# Redesigning a Minibinder Against Flavodoxin, One Variant at a Time

The target is flavodoxin from *Spirochaeta thermophila*.

Target sequence: MSTLIVYYSHTGTTHEIVEILRSNLSCDIERISLRHPLPPRGWRLYLLGGYQSIFRRRPPLNPLGKDPSLYDTVILGFPVWAGHLPSPMRSLLSSGTIHHRRCAIFCSYAGNPGKALEEGVRLLEHHENRVVSIAGFREEMPSEDREQAILSWAETFR

Starting binder, an 80-residue minibinder: MVEKLVPVLLYAYEYIVKKKGIYSPEMEREFRKEARKFAKRIEDKVANEGLDLESPEMDRELEDFFRDFFRKRGIELKND

Backbone model:
């Protein structure tokens, strides 16, 4: 079973989850990026990123280097912005680039994940994907417990 | 417009006040009032001046609202 992890990570918290997942999975990695980057950090990131998320913007992405259609399973990962799916992931999932795949979806969040996972699932299913697993990893969880939750979730894909 | 834009502004506001340790119930109430006024001004600009919500001009409107709100209260926001 071939697996691709496609994810967006701006400040690195989602990337950390992906590194833990890949330590226990045989998989390839695709980190997506915006053609026109948002501010790297700080209040402008929260303002402009939150704006794009709540207003459901679909900004252009840089081209993907890997073809998701070559994989049996695609795992989608992203941070939650303002309780919504972040704009880079909305662009990807709305594009139909991932279609007719067995998918799993996860997010990294502070406080409340809001509607982000529900929005991601809806977009994936709109493009005829089968979502077989969903997870949220709360940033406030103690590191050891959080890592164990991630590893336990990874076991479901072996 | 007001229902969608005010949550955006609060998201960034909460980040700023948490990071700077400057939480104040009075300032939050003032922020909410000013945010609603700002949202109505944006609605007017869209209708009467052709403001494009996806433009760099809209980004500047958002940023200027924040810089002005905090500057009036003695707080300078940096580009970071």
């Amino acid at each position: 079973m071939s697996t691709l992890i496609v994810y967006y990570s701006h400040t690195g918290t989602t990337h950390e989850i992906v590194e833990i997942l890949r330590s226990n999975l045989s998989c390839d990695i695709e980190r997506i990026s915006l053609r026109h980057p948002l501010p790297p950090r700080g209040w402008r990131l929260y303002l402009l990123g939150g704006y794009q998320s709540i207003f459901r913007r679909r900004p252009p992405l840089n081209p993907l280097g890997k073809d998701p259609s070559l994989y049996d399973t695609v795992i989608l990962g992203f941070p939650v912005w303002a309780g919504h799916l972040p704009s880079p992931m909305r662009s990807l999932l709305s594009s139909g680039t991932i279609h007719h795949r067995r998918c799993a979806i996860f997010c990294s969040y502070a406080g409340n994940p809001g509607k982000a996972l529900e929005e991601g699932v809806r977009l994936l299913e709109h493009h005829e994907n089968r979502v077989v697993s969903i997870a949220g990893f709360r940033e406030e969880m103690p590191s050891e417990d959080r890592e164990q939750a991630i590893l336990s979730w990874a076991e479901t894909f072996r | 417009m007001v229902e969608k834009l005010v949550p955006v502004l609060l998201y960034a506001y909460e980040y700023i006040v948490k990071k700077k340790g400057i939480y104040s119930p009075e300032m939050e109430r003032e922020f909410r009032k000013e945010a609603r006024k700002f949202a109505k001004r944006i609605e007017d600009k869209v209708a009467n001046e052709g403001l494009d919500l996806e433009s760099p001009e809209m980004d500047r409107e958002l940023e200027d609202f924040f810089r002005d709100f905090f500057r009036k209260r003695g707080i300078e926001l940096k580009n970071d």

Every structure and every outcome below is a computer prediction of interface quality, with no experiment behind it.

## 1. K4A

Making K4A in the starting binder, the first parent, was predicted to leave binding to the target where it was. Position 4 lies on the binder's first helix, where the lysine had rested against I54 and F55 of the target. The much smaller alanine kept only F55, and the binder's Y11, one of its neighbors on the helix, lost its contact with the target's W81. The lysine's long chain probably contributed little here, since cutting it back cost nothing noticeable. The parent stayed as it was.

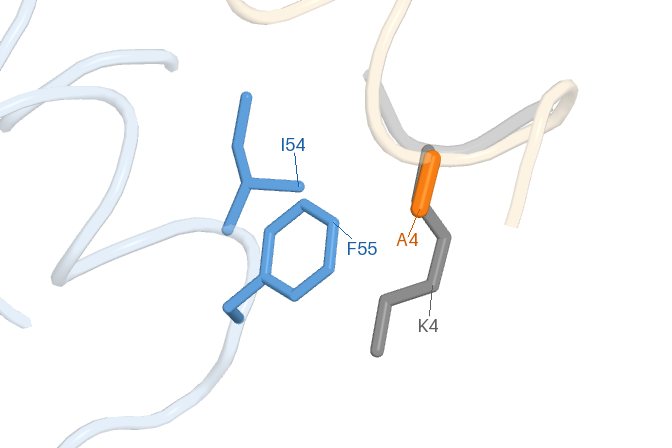
Close-up of K4A near the target's I54 and F55, with the old side chain in gray, the new one in orange and the target's residues in blue. Only one of the repeated predictions is pictured each time, with dashes for its possible hydrogen bonds; the description keeps to bonds found in a majority of the models.

## 2. M1R + E63A

Scored by prediction: M1R + E63A. Verdict: loss. M1, in the loop at the start of the binder, had covered the target's F55, and the arginine hardly reached it. E63, on the binder's third helix, had touched the target's W43 and R44 and formed a salt bridge with R44. A63 kept only the contact with W43. Alanine carries no charge, so the pairing with R44 had to go, which may have hurt. With both substitutions made together, neither can be blamed alone. The parent was kept.

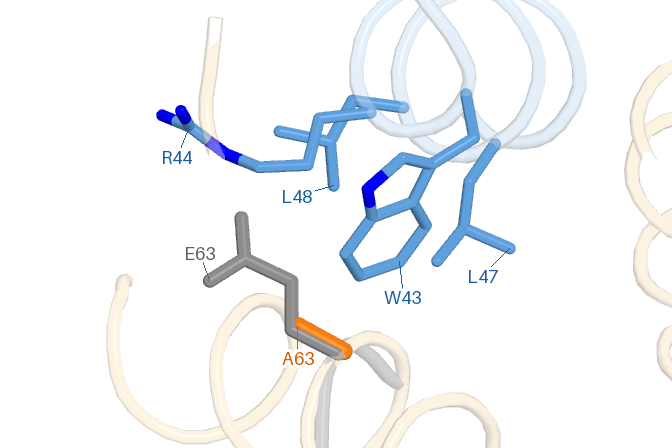
Close-up of E63A, with the target's W43, R44, L47 and L48.

## 3. K4Y

Predicted affinity for the target after K4Y: unchanged. This variant returned to position 4 on the first helix, this time with a large aromatic side chain in place of the lysine. Y4 still lay against the target's F55 but no longer met I54, and the binder's Y11 again lost W81. Those are the same contact changes that K4A produced, with the same outcome. Small or large, charged or not, the side chain at this position seemed to matter little. The parent carried on unaltered.

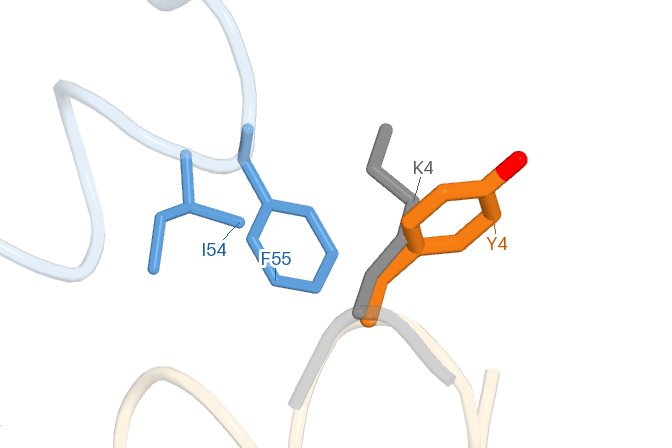
Close-up of K4Y, with the target's I54 and F55.

## 4. E54A + N79K

With E54A + N79K in the binder, predicted binding to the target stayed put. E54 sits in a binder loop, where it had touched the target's R57 and paired with it in a salt bridge. Alanine gave up the charge and nearly all of the contact. N79, in the loop near the binder's end, had only grazed the target's R44, and K79 did no more. The salt bridge may therefore have been worth little, although a small benefit from N79K could have hidden a cost. The parent was retained.

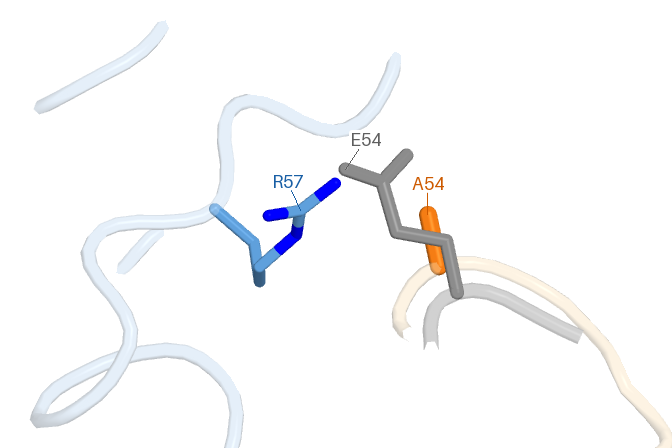
Close-up of E54A, with the target's R57.

## 5. L53I + E63D

Scored by prediction: L53I + E63D. Verdict: loss. L53, in a binder loop, used its backbone to hydrogen-bond with the target's Y51, and I53 did the same. On the third helix, D63 preserved the salt bridge with the target's R44 but lost the packing against W43 and R44. Aspartate is one carbon shorter than glutamate, so it probably covered less of the target's surface. The binder's D80 gained a contact with G42, which did not rescue the variant. The two substitutions were not separated, and the parent stood.

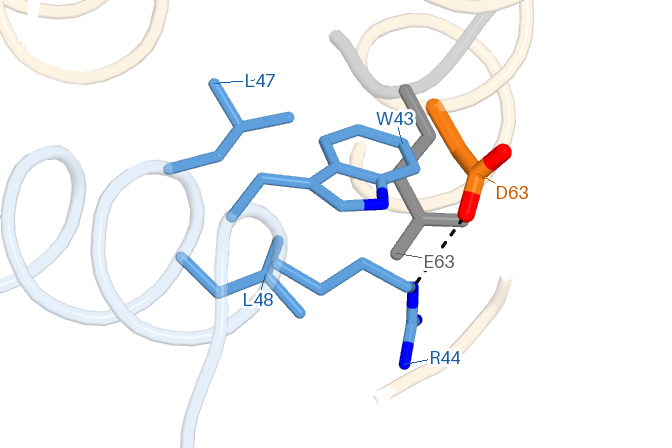
Close-up of E63D, with the target's W43, R44, L47 and L48.

## 6. A12V + D80Q

Predicted affinity for the target after A12V + D80Q: reduced. A12, on the first helix, faced the target's Y46 and L47, and the bulkier valine still met both. D80, the binder's last residue, had only brushed the target, and so did Q80. The losses appeared at neighboring positions: the binder's K4 let go of I54, and V8 let go of G50 and F55. Valine's extra bulk may have disturbed the fit of the helix, but the D80Q substitution came along with it. Neither change was kept.

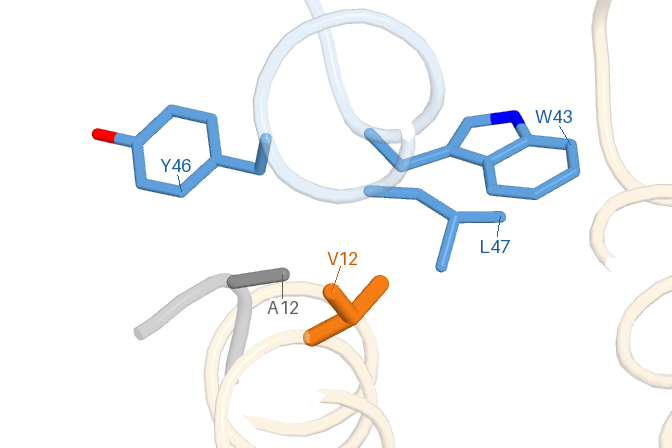
Close-up of A12V, with the target's W43, Y46 and L47.

## 7. L62I

Making L62I in the binder was predicted to bring binding to the target down. L62, on the third helix, sat against the target's L47 and Y51, and isoleucine held on to both. Elsewhere, the binder's Y11 lost its contact with W81 and its side chain's hydrogen bond to the backbone of A82. E54 exchanged its salt bridge with R57 for a backbone hydrogen bond to the same residue. Isoleucine is as greasy as leucine but differently shaped, so shape may have been the problem. The parent remained in place.

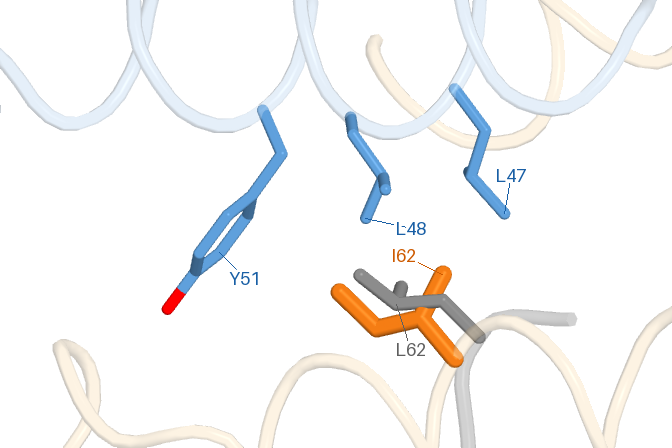
Close-up of L62I, with the target's L47, L48 and Y51.

## 8. A39G + E63M

Scored by prediction: A39G + E63M. Verdict: gain. Position 39, on the binder's second helix, had no steady contact with the target before or after. On the third helix, M63 gave up the salt bridge with the target's R44, yet it still lay against W43 and R44 and added L48. A long, uncharged side chain probably suited the tryptophan and leucine there. That makes E63M the likelier source of the gain, though no variant tested it without A39G. Both substitutions were carried forward into the new parent.

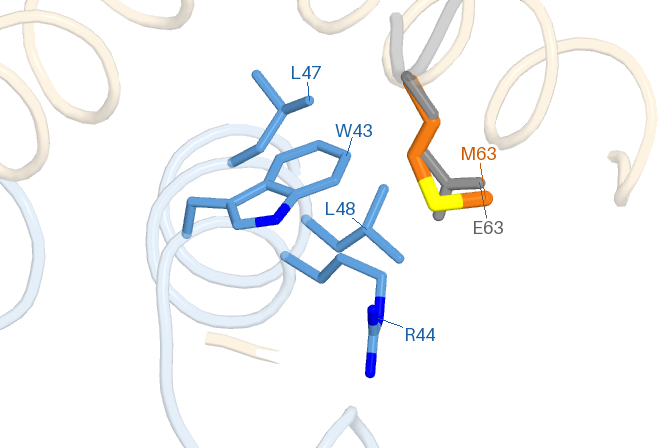
Close-up of E63M, with the target's W43, R44, L47 and L48.

## 9. V8L + Y11F

Predicted affinity for the target after V8L + Y11F: sharply reduced. Both positions are on the first helix. L8 kept the target's G50, Y51 and I54, gained L47 and lost F55. Y11 had touched Y46, G50, W81 and A82, and its side chain had hydrogen-bonded to the backbone of A82. F11 kept only Y46. Phenylalanine has no hydroxyl group, so that hydrogen bond could not form, which probably contributed to the drop. How much V8L added is unknown. The parent with G39 and M63 was kept.

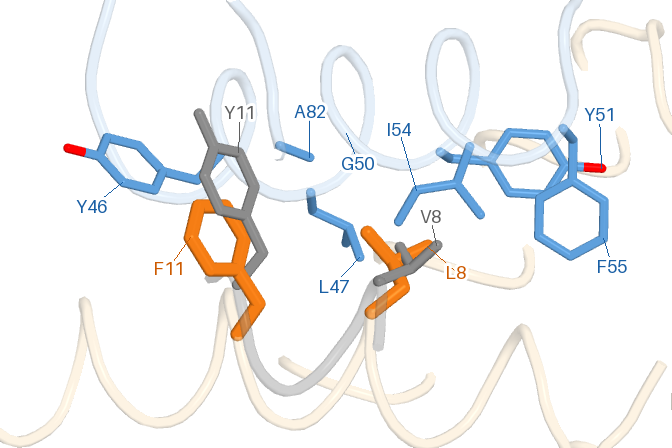
Close-up of V8L + Y11F, with the target's Y46, L47, G50, Y51, I54, F55 and A82.

## 10. A12L + I16Y

Making A12L + I16Y in the binder was predicted to send binding to the target down steeply. On the first helix, L12 still met the target's Y46, lost L47 and picked up G50 and Y51. Y16, one turn further along, stayed against W43 as I16 had. Around them, the binder's K4 lost I54, V8 lost G50, and Y11 swapped Y46 for I54. Leucine is much larger than alanine and may have pushed its surroundings out of place, but I16Y could share the blame. The parent was unchanged.

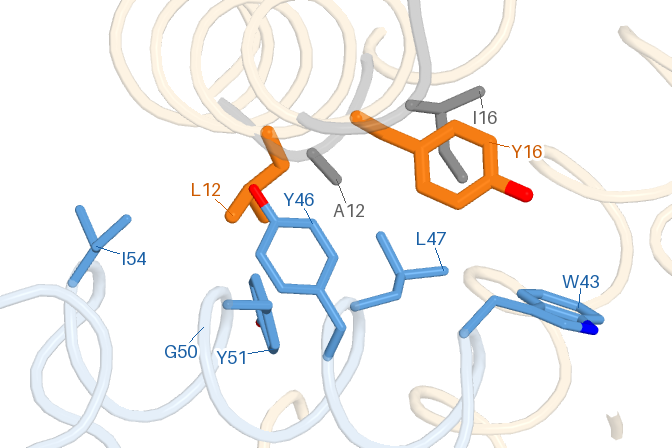
Close-up of A12L + I16Y, with the old binder laid onto the new pose and the target's W43, Y46, L47, G50, Y51 and I54 drawn.

## 11. E54D

Scored by prediction: E54D. Verdict: loss. In the binder's loop, D54 kept the salt bridge with the target's R57 but lost the packing contact that glutamate had made with it. The binder's Y11 also lost W81. Neither change explains the result well, because E54A + N79K had given up both of those contacts and the salt bridge too, without a predicted penalty in the earlier parent. The contacts leave this loss unexplained. The parent kept its glutamate.

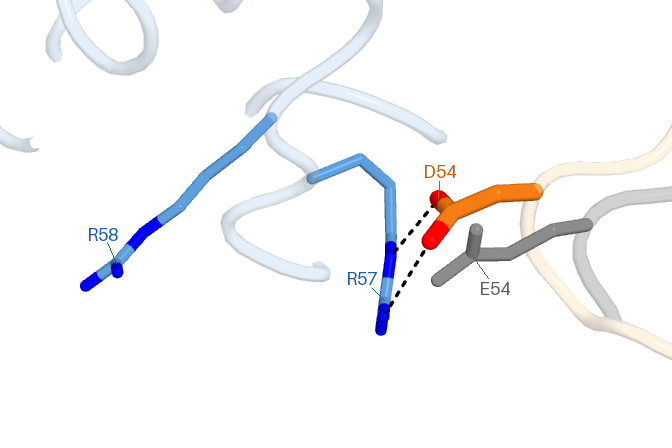
Close-up of E54D, with the target's R57 and R58.

## 12. A12S + F66Y

Predicted affinity for the target after A12S + F66Y: sharply reduced. On the first helix, S12 kept the target's Y46 and L47, and its side chain gained a hydrogen bond to the backbone of W43. On the third helix, Y66 touched W43 and L47 just as F66 had. Among the neighbors, the binder's M63 lost L48. Both substitutions added a polar hydroxyl group to a largely greasy surface, which may have cost more than the new hydrogen bond returned. Their effects were not separated, and the parent held.

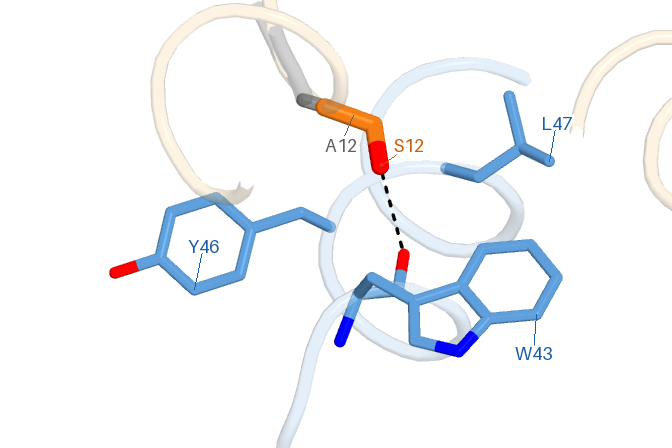
Close-up of A12S, with the target's W43, Y46 and L47.

## 13. L9I + L53F

With L9I + L53F in the binder, predicted binding to the target went down steeply. L9, on the first helix, had only grazed the target's L47, and I9 had no steady contact at all. In the loop, F53 kept the backbone hydrogen bond to Y51 and also packed against Y51 and F55. Meanwhile the binder's K4 lost I54 and M63 lost L48. The large aromatic ring may have crowded the loop despite its added contacts, though L9I was present too. The parent was retained.

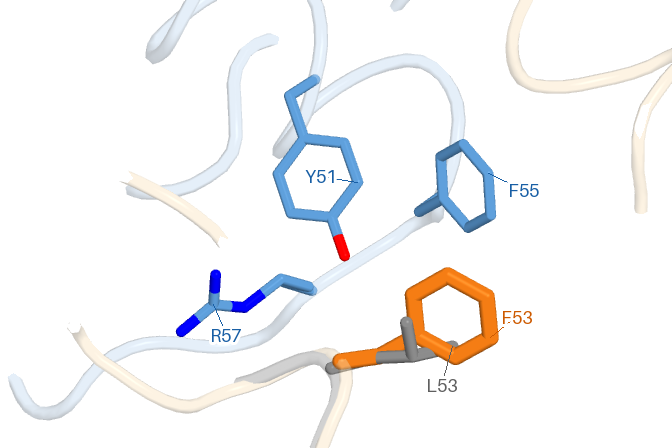
Close-up of L53F, with the target's Y51, F55 and R57.

## 14. L5I + D80E

Scored by prediction: L5I + D80E. Verdict: neutral. L5, on the first helix, had met the target's Y51 and F55, and I5 kept only F55. At the binder's last position, D80 had barely reached the target, while the longer glutamate touched R41 and formed a salt bridge with it. A gain at one end may have balanced a loss at the other, or neither may have mattered much. The new salt bridge brought no visible advantage overall, and the parent went on without either substitution.

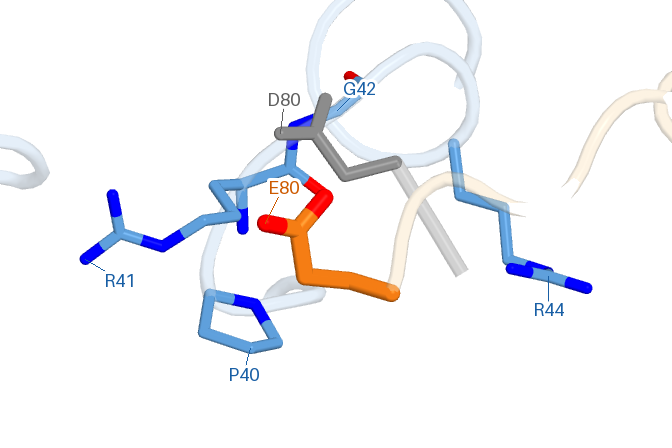
Close-up of D80E, with the old binder laid onto the new pose and the target's P40, R41, G42 and R44 drawn.

## 15. L5P + R67Q

Predicted affinity for the target after L5P + R67Q: sharply reduced. P5 lost every steady contact with the target, where L5 had covered Y51 and F55, and the binder's K4 lost I54. On the third helix, Q67 stayed against W43 as R67 had. Proline fits poorly within a helix, so L5P probably did much of the damage, though R67Q was never tested separately. The parent was left alone.

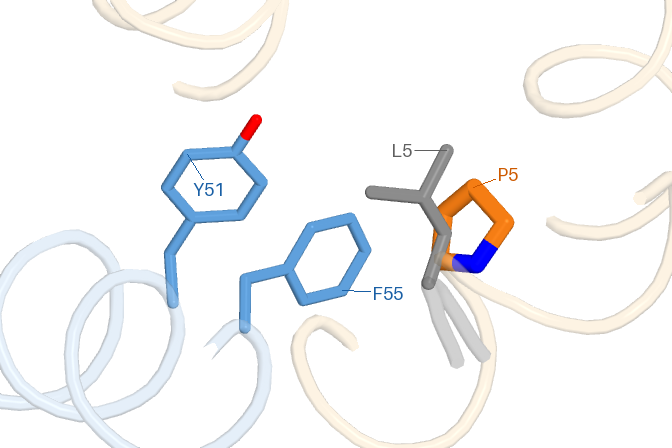
Close-up of L5P, with the target's Y51 and F55.

## 16. D59T

Making D59T in the binder was predicted to bring binding to the target up. D59, on the third helix, had rested against the target's L48, and T59 did too. Near the binder's end, the backbone hydrogen bond to W43 passed from K78 to L77. The binder's R67 also came close to the target's R44, a pairing of like charges that would not be expected to help. Taking a negative charge away from a greasy leucine probably favored the variant. It became the new parent, with T59 joining G39 and M63.

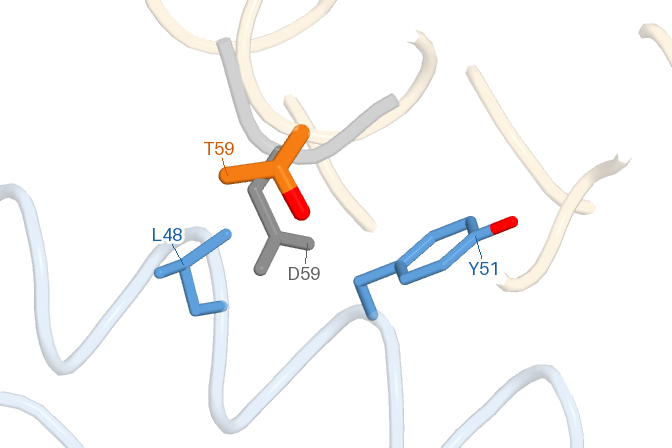
Close-up of D59T, with the target's L48 and Y51.

## 17. A12V

Scored by prediction: A12V. Verdict: a large loss. This time the substitution on the first helix was made alone. V12 kept the target's Y46 and L47 and even added W43, while the binder's M1 gained F55. Y11 lost W81, and the backbone hydrogen bond to W43 moved from L77 back to K78. More contact did not mean better predicted binding, and valine's bulk was probably unwelcome in that spot. The parent kept A12.

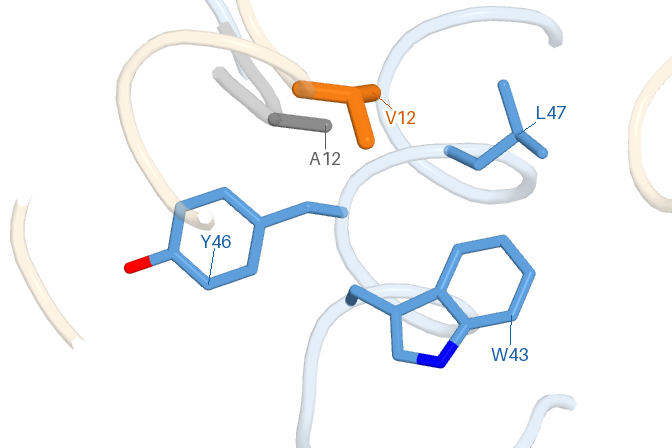
Close-up of A12V, with the target's W43, Y46 and L47.

## The final design

The best design was the parent carrying A39G, E63M and D59T, predicted to bind far better than the starting binder.

Final binder sequence: MVEKLVPVLLYAYEYIVKKKGIYSPEMEREFRKEARKFGKRIEDKVANEGLDLESPEMTRELMDFFRDFFRKRGIELKND

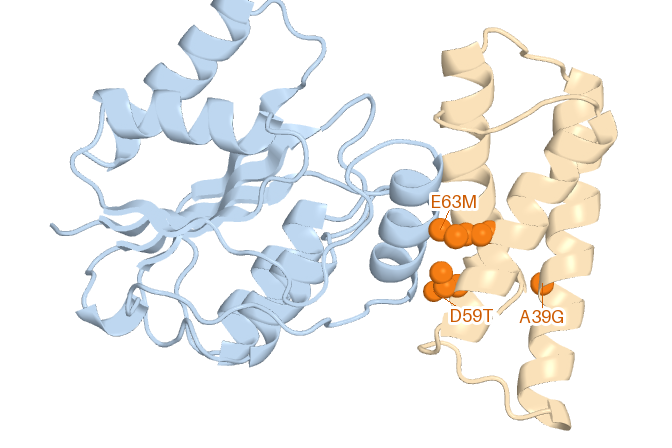
The whole final complex, with the target in pale blue, the binder in pale orange and the side chains that differ from the start as orange spheres.

## What this target wants from a binder

The predictions favor a binder that lays two helices over a largely greasy, aromatic patch of the target. On the first helix, L5, V8, Y11, A12, Y15 and I16 span the surface from F55 to W43. On the third, M58, T59, L62, M63, F66 and R67 cover Y51, L48, L47, W43 and R44.

Position 12 calls for a small side chain. Valine alone was predicted to be much worse, and the leucine and serine variants also fell, though each had a partner substitution. Position 11 seems to need tyrosine, whose side chain can reach the backbone of A82, but its removal was tested only alongside V8L. Position 5 wants a greasy residue that suits a helix: isoleucine was tolerated beside D80E, while proline came with a steep predicted loss beside R67Q.

On the third helix, leucine was favored over isoleucine at position 62. Position 63 appears to prefer a long, uncharged side chain, with the doubt that methionine arrived together with A39G. At position 59, threonine was favored over aspartate, a cleaner lesson because it was tested alone.

Position 4 is forgiving, as both alanine and tyrosine matched lysine. Position 54 is less clear: aspartate was predicted to be worse than glutamate, yet alanine, paired with N79K, was not.

The predictions advise against adding bulk at position 12, placing proline in the first helix, or judging a substitution by its contact count. Several variants gained contacts and still fell, while the methionine variant gave up a salt bridge and rose.